Design review of a nanobody against a DUF4139 domain-containing protein

The site on this DUF4139 domain-containing protein from Chloroflexota posed a problem of mixed charge. It was mostly strand, with arginines and lysines interspersed among glutamates, so a binder side chain that approached an opposite charge could easily meet a like one too. All structures and outcomes here were computed, and none was measured in a laboratory.

Target sequence: MGDKRRIHYGYKIEIENLRDTPQTIFVRDHIPVPRDEQIKVKLEASEPKPSEQSNLNQLEWKMTINANSKQTIKYEFSVEHPRVMDVVGLP

Starting nanobody (VHH) sequence: QVQLVESGGALVQPGGSLRLSCAASGFTISKYTLRWYRQAPGKEREWVAGMYRILDFTSYEDSVKGRFTISRDDARNTVYLQMNSLKPEDTAVYYCNVRDYDDYWGQGTQVTVSS

Here is the predicted structure of the unmutated complex.
Amino acid sequence: MGDKRRIHYGYKIEIENLRDTPQTIFVRDHIPVPRDEQIKVKLEASEPKPSEQSNLNQLEWKMTINANSKQTIKYEFSVEHPRVMDVVGLP
Amino acid sequence: QVQLVESGGALVQPGGSLRLSCAASGFTISKYTLRWYRQAPGKEREWVAGMYRILDFTSYEDSVKGRFTISRDDARNTVYLQMNSLKPEDTAVYYCNVRDYDDYWGQGTQVTVSS
């Protein structure tokens, strides 16, 4: 234990439908893509759960938002790497 | 030293309820991601529920959503899983997990749902 470092990140996306009818939209975001096999990036949780997570760590949520309503997406991911490794490109 | 001790597993009829407890020592649970996992015989351990610390939200595996509730009592340093409307497919050993630097696991508690 202690030869690795794990850092957790949390993101909130708020979406509001300003129209008078329900709207179906696609929300997209991404998490880091590891460039070394010793780096592990994991989506820890998402509420709501994404409709898709690609092998390039693109996240997609297909959502129907009621008229004049808000939806919130919350997700967390982690990055794990050896302590001696100098990792760039993190948030 | 970190310890997690699960309790509350029992034999229960379908439709019944149980509350599992996970007593933690050696760390303060409110600072960590807390999860419940379960493992049925011959199957891989699967995630059931979690409390996520950065944005302070909960998440559930789809088959338990609406039936199970994860919670915590910071004064008792204890994580709970309230399980309602239990089904035979919920039969498993349930494990508490703390996720941070490393994953820490308890020894598990057996839940059996059978008529």

Numbering runs sequentially along each chain and follows no antibody scheme. At the start, the binder's CDR2 lay across the strands bearing target Gly10, Glu44 and Glu76, while its CDR3 reached target Arg6 and Arg83. Each mutant was made from the baseline, the best design up to that point.

Mutant 1. R99Y + D100G in the binder's CDR3 gave what was predicted to be a better binder than the starting design. Arg99 had formed a salt bridge with target Glu44, but close to the like charges of target Arg6 and Lys42. Tyr99 hydrogen-bonded to Glu44 and rested against target Arg6 and His8, plausibly relieving that repulsion. Gly100 kept the backbone hydrogen bond to Arg6 and added one to His8. This mutant alone could not divide the credit, and both mutations entered the baseline.

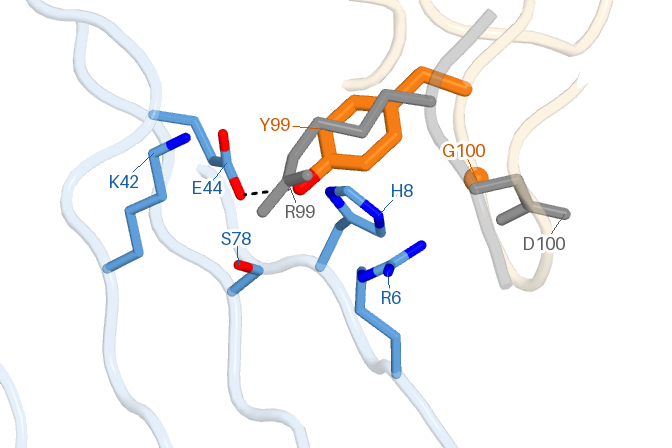
R99Y + D100G near target Arg6, His8, Lys42 and Glu44, with old side chains in gray, new ones in orange and target residues in blue. Here and below, any dashes link polar atoms that lie close in one sampled model; only those that persist from model to model count as bonds in the text.

Mutant 2. With Y52W in CDR2, modelled binding dropped sharply. Trp52 met the same target residues as Tyr52, namely Glu44, Ala45 and Glu76. However, binder Arg35 lost its salt bridge to Glu44 and binder Ser59 lost its hold on target Glu47, while binder Tyr101 gained contact with target Arg83. The larger ring may have shifted the surrounding interface. Tyr52 was kept.

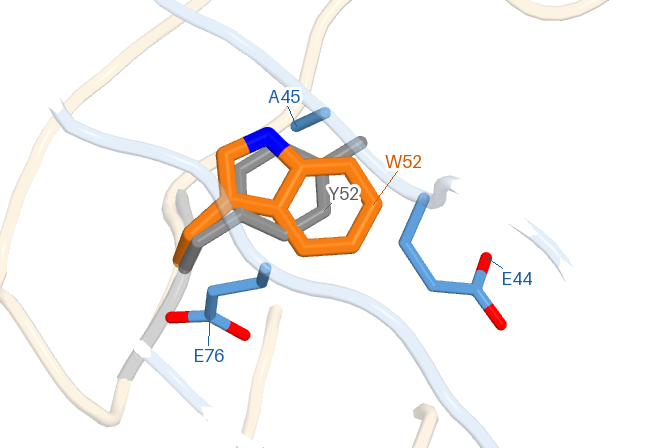
Y52W beside target Glu44, Ala45 and Glu76.

Mutant 3. The Y101D variant, changed in CDR3, was predicted to be a better binder than the baseline. Tyr101 had leaned against target Arg6. Asp101 hydrogen-bonded to the backbone of that residue and formed a salt bridge with target Arg83. A short carboxylate seemed well matched to this basic corner of the site, and Y101D joined the baseline.

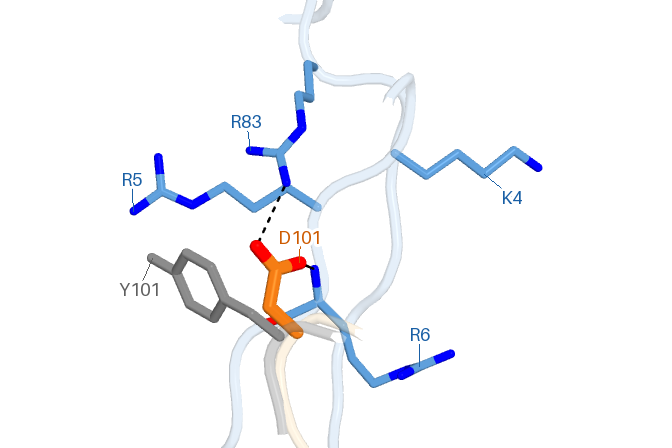
Y101D among target Lys4, Arg5, Arg6 and Arg83.

Mutant 4. If tested, G100A in CDR3 was expected to come out behind the baseline. Like Gly100, Ala100 made backbone hydrogen bonds to target Arg6 and His8, so the contacts did not explain the decline. The baseline kept glycine.

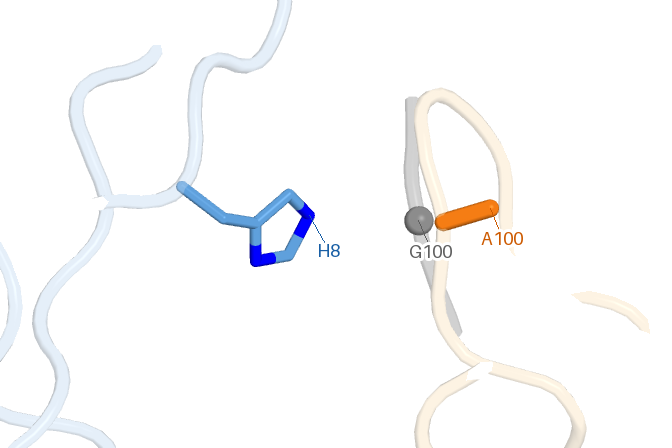
G100A next to target His8.

Mutant 5. Y99W in CDR3 appeared in the model to impair binding. Trp99 reproduced the contacts of Tyr99 with target Arg6, His8 and Glu44, including the hydrogen bond to Glu44, but binder Asp103 lost its salt bridge to Arg6. The bulkier ring may have filled the tyrosine's role at some cost to the rest of the loop. Tyr99 stayed.

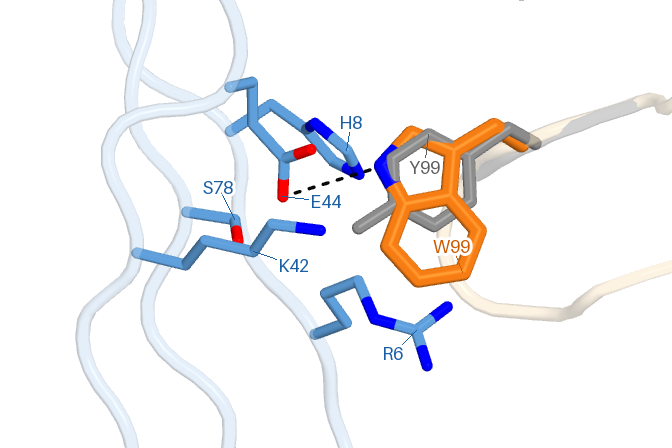
Y99W with target Arg6, His8, Lys42 and Glu44.

Mutant 6. The predicted effect of G100D in CDR3 was that binding became neither stronger nor weaker. The backbone hydrogen bonds to target Arg6 and His8 persisted. Because this mutation restored the original residue at no evident cost, the gain in mutant 1 probably came mainly from Tyr99. It also argued against a simple lack of room as the reason alanine had fared worse. Gly100 remained in the baseline.

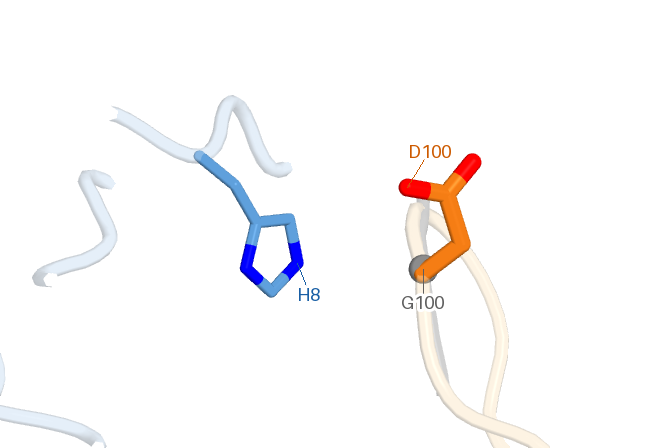
G100D next to target His8.

Mutant 7. Y99I in CDR3 gave what was expected to be a much poorer binder than the baseline. Ile99 still lay against target Arg6 but gave up His8 and Glu44. Binder Gly100 lost its backbone hydrogen bond to His8, and in CDR2, Leu55 lost its backbone bond to target Lys74 and Phe57 its contact with target Ser46. A branched hydrocarbon apparently lacked the reach and polar tip needed here, and it was dropped.

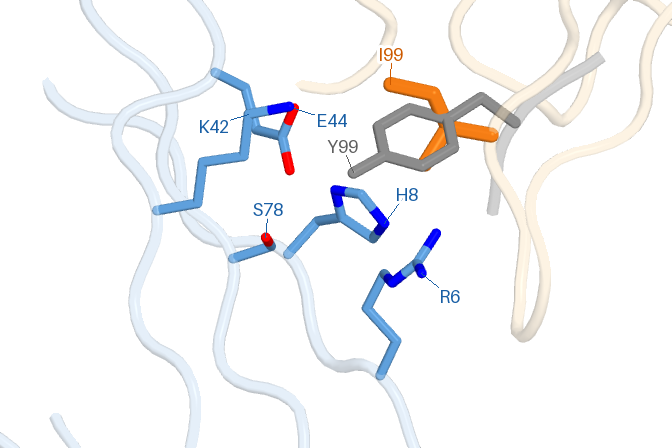
Y99I with target Arg6, His8, Lys42 and Glu44.

Mutant 8. With Y99V, also in CDR3, computed binding fell steeply. Val99 only grazed target Arg6 and His8 and made no bond to Glu44. Binder Gly100 lost its hydrogen bond to His8, and binder Asp101 lost its bond to the Arg6 backbone. As with isoleucine, this suggested that the ring at position 99 helped hold its neighbours against the target strand. The baseline was unchanged.

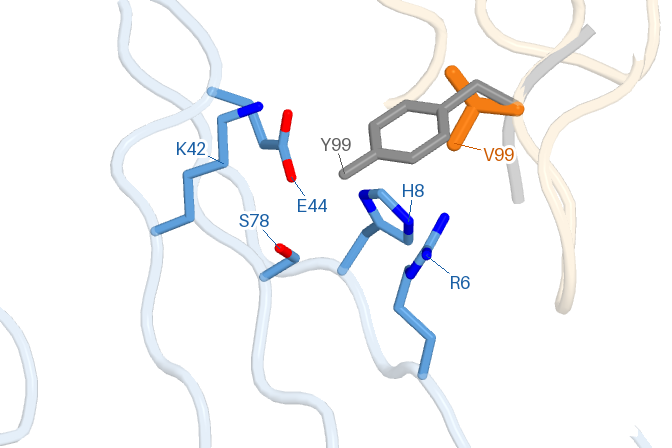
Y99V with target Arg6, His8, Lys42 and Glu44.

Mutant 9. The Y99K + D101E variant, changed twice in CDR3, was predicted to be a far worse binder than the baseline. Neither new residue could be placed reliably, so nothing could be said to replace the contacts of Tyr99 with target Arg6, His8 and Glu44, or of Asp101 with target Arg6 and Arg83. Lysine may have brought back the repulsion near Arg6 and Lys42, but the mutations were not separated. Neither was kept.

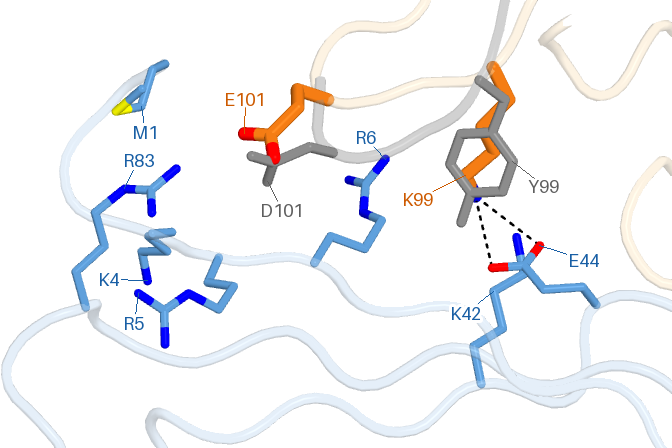
Y99K + D101E near target Arg5, Arg6, Lys42, Glu44 and Arg83.

Mutant 10. S59P + D102Q, in CDR2 and CDR3 respectively, was expected to finish far behind the baseline if tested. Ser59 had hydrogen-bonded to target Glu47, whereas Pro59, which has no hydrogen-bond donor, merely brushed target Ala45 and Glu47. Binder Tyr60 lost its backbone bond to target Lys49, and binder Phe57 lost contact with target Ser46. Position 102 was peripheral with either side chain, which made proline the likelier cause, though not an isolated one. Both were discarded.

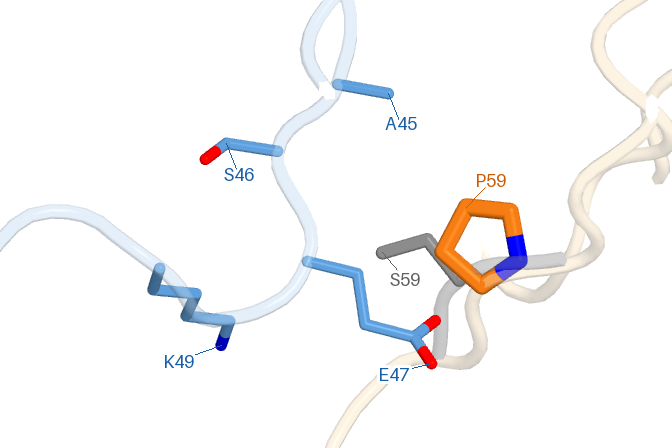
S59P beside target Ala45, Ser46, Glu47 and Lys49.

Mutant 11. F57P in CDR2 appeared in the model to impair binding severely. Phe57 had spanned two target strands, covering Ala45 to Glu47 and Lys74 to Glu76, and the model found no dependable placement for Pro57. Proline removed a broad aromatic face and restricted the backbone, either of which could have mattered. Phe57 was retained.

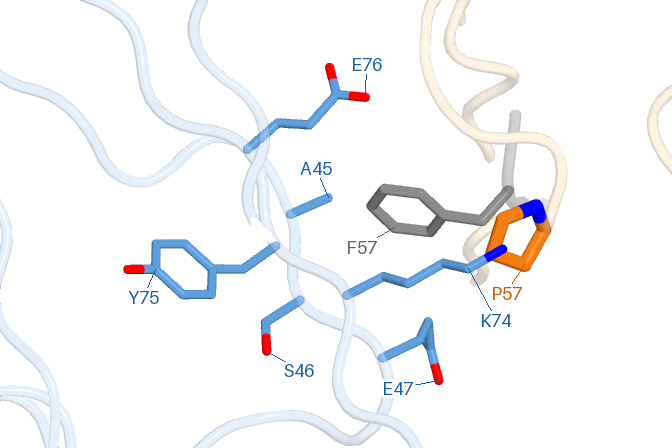
F57P laid onto the earlier design's pose, with target Ala45 to Glu47 and Lys74 to Glu76.

Mutant 12. G100K + D101Y in CDR3 was predicted to give much weaker binding. Lys100 held no consistent contact where Gly100 had bonded to target Arg6 and His8, and Tyr101 only skimmed target Arg83, the former partner of Asp101. In CDR2, Tyr52 lost contact with target Glu44, and Ile54 and Leu55 lost their backbone bonds to target Glu76. Removing an acid and adding a base plausibly suited the basic corner poorly. Neither mutation went forward.

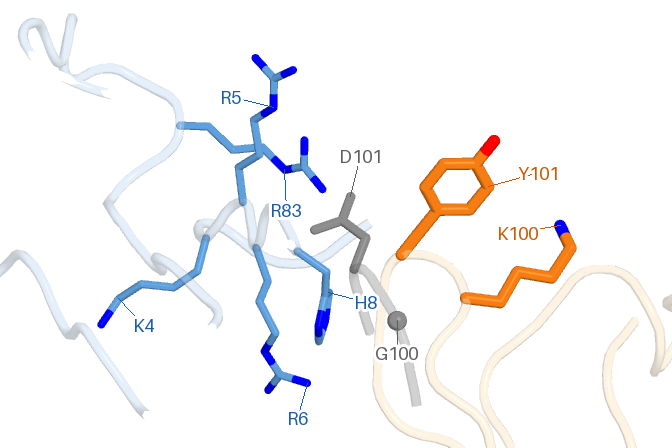
G100K + D101Y near target Arg5, Arg6, His8 and Arg83.

Mutant 13. L55K + D101E, in CDR2 and CDR3, gave what was modelled as a far poorer binder than the baseline. Leu55 had nestled against target Gly10, Tyr11, Lys12 and Lys74, but Lys55 kept only the backbone bond to Lys74 and lost that to Glu76. Glu101 preserved the salt bridge to target Arg83 and met target Met1 and Arg5, without the bond to the Arg6 backbone. Binder Thr33 and Arg53 found new bonds to Glu76, while binder Arg35 and Tyr52 let go of target Glu44. A positive charge among target lysines was a plausible culprit, though the longer acid may have contributed. Both were set aside.

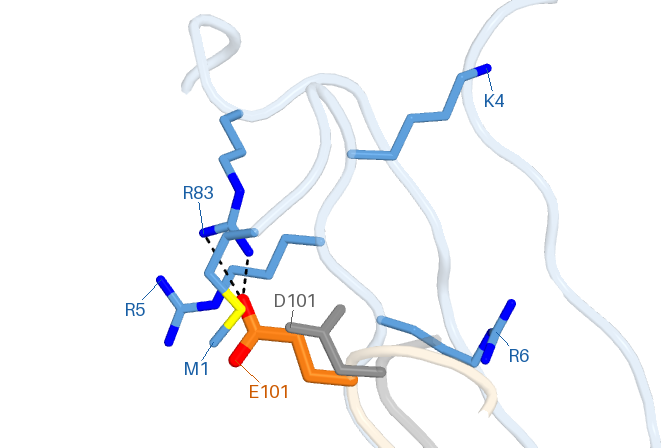
D101E with target Met1, Arg5, Arg6 and Arg83.

Mutant 14. With S59K + G100F, in CDR2 and CDR3, modelled binding dropped markedly. Ser59 had bonded to target Glu47 and Gly100 to target Arg6 and His8, but the placement of both replacements was too uncertain to describe. Lysine might have paired with Glu47, yet target Lys49 was also nearby, and each mutation added considerable bulk. The cause was unresolved and the baseline stood.

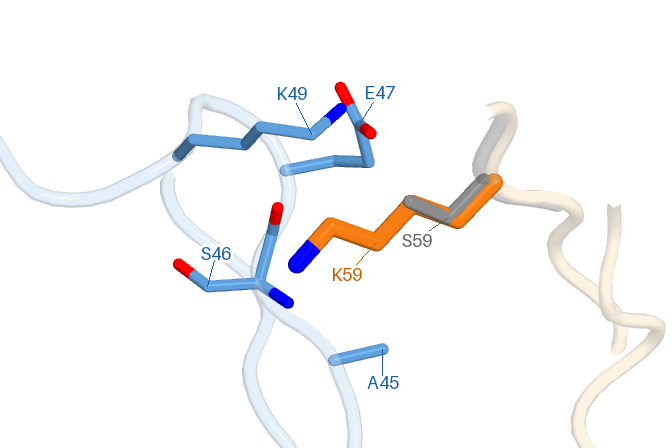
S59K laid onto the earlier design's pose, with target Ala45, Ser46, Glu47 and Lys49.

Mutant 15. The F57D + Y99R variant, changed in CDR2 and CDR3, was predicted to be a much worse binder than the baseline. Both aromatic rings were removed, and neither replacement settled into a credible position. Asp57 would have put a negative charge near target Glu47 and Glu76, while Arg99 would have restored a positive one near target Arg6 and Lys42. Both could have hurt, and neither was adopted.

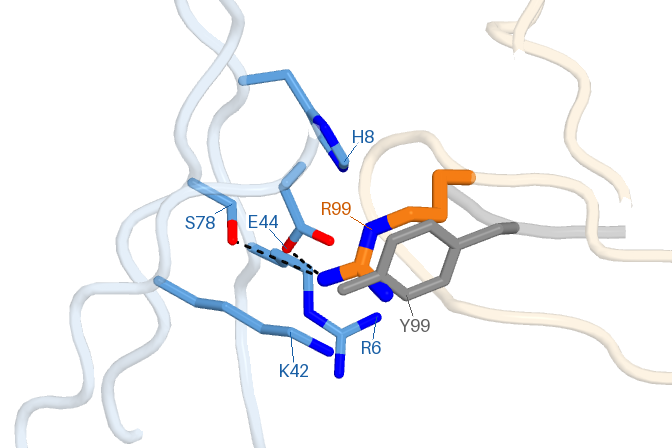
Y99R with target Arg6, His8, Lys42 and Glu44.

Mutant 16. If tested, R35N in CDR1 was expected to come out far behind the baseline. Arg35 had formed a salt bridge with target Glu44 despite lying near target Lys42, and the shorter, neutral Asn35 made no lasting contact. Binder Tyr52 also lost Glu44, Leu55 its backbone bond to target Lys74, and Phe57 its contact with target Ser46. Here the salt bridge seemed to outweigh the nearby like charge, and Arg35 was kept.

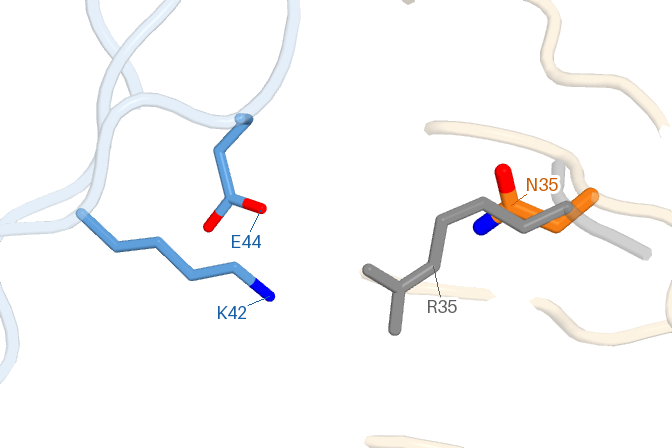
R35N near target Lys42 and Glu44.

The best design overall was mutant 3, carrying R99Y + D100G + Y101D. It was predicted to bind far better than the starting nanobody, and its interface was modelled with confidence.

Final sequence: QVQLVESGGALVQPGGSLRLSCAASGFTISKYTLRWYRQAPGKEREWVAGMYRILDFTSYEDSVKGRFTISRDDARNTVYLQMNSLKPEDTAVYYCNVYGDDDYWGQGTQVTVSS

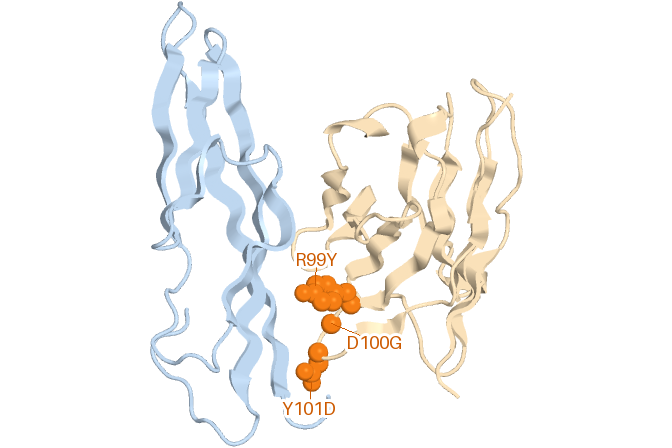
The final complex, with the target in pale blue, the binder in pale orange and the side chains changed by R99Y + D100G + Y101D as orange spheres.

The predictions favored a binder that laid uncharged side chains across the target's strands and placed its charges selectively. In CDR2, that meant Tyr52 over target Glu44 and Ala45, Ile54 and Leu55 near target Gly10 with backbone bonds to Glu76, Phe57 spanning two strands, and a small hydrogen-bond donor, Ser59, at target Glu47. Target Glu44 was best served by binder Arg35 together with Tyr99, whose ring also covered target Arg6 and His8. Position 100 bonded through its backbone and accepted glycine or aspartate, while the basic corner around target Arg6 and Arg83 favored aspartate at 101. Binder Asp62, Lys65 and Asp103 paired with target Lys49, Glu47 and Arg6 respectively, but were never varied.

The predictions disfavored tryptophan at 52 or 99, isoleucine or valine at 99, alanine at 100, proline at 57 and asparagine at 35. Proline at 59, aspartate at 57 and a positive charge at 55, 59, 99 or 100 also looked best avoided, although that evidence came only from paired mutations.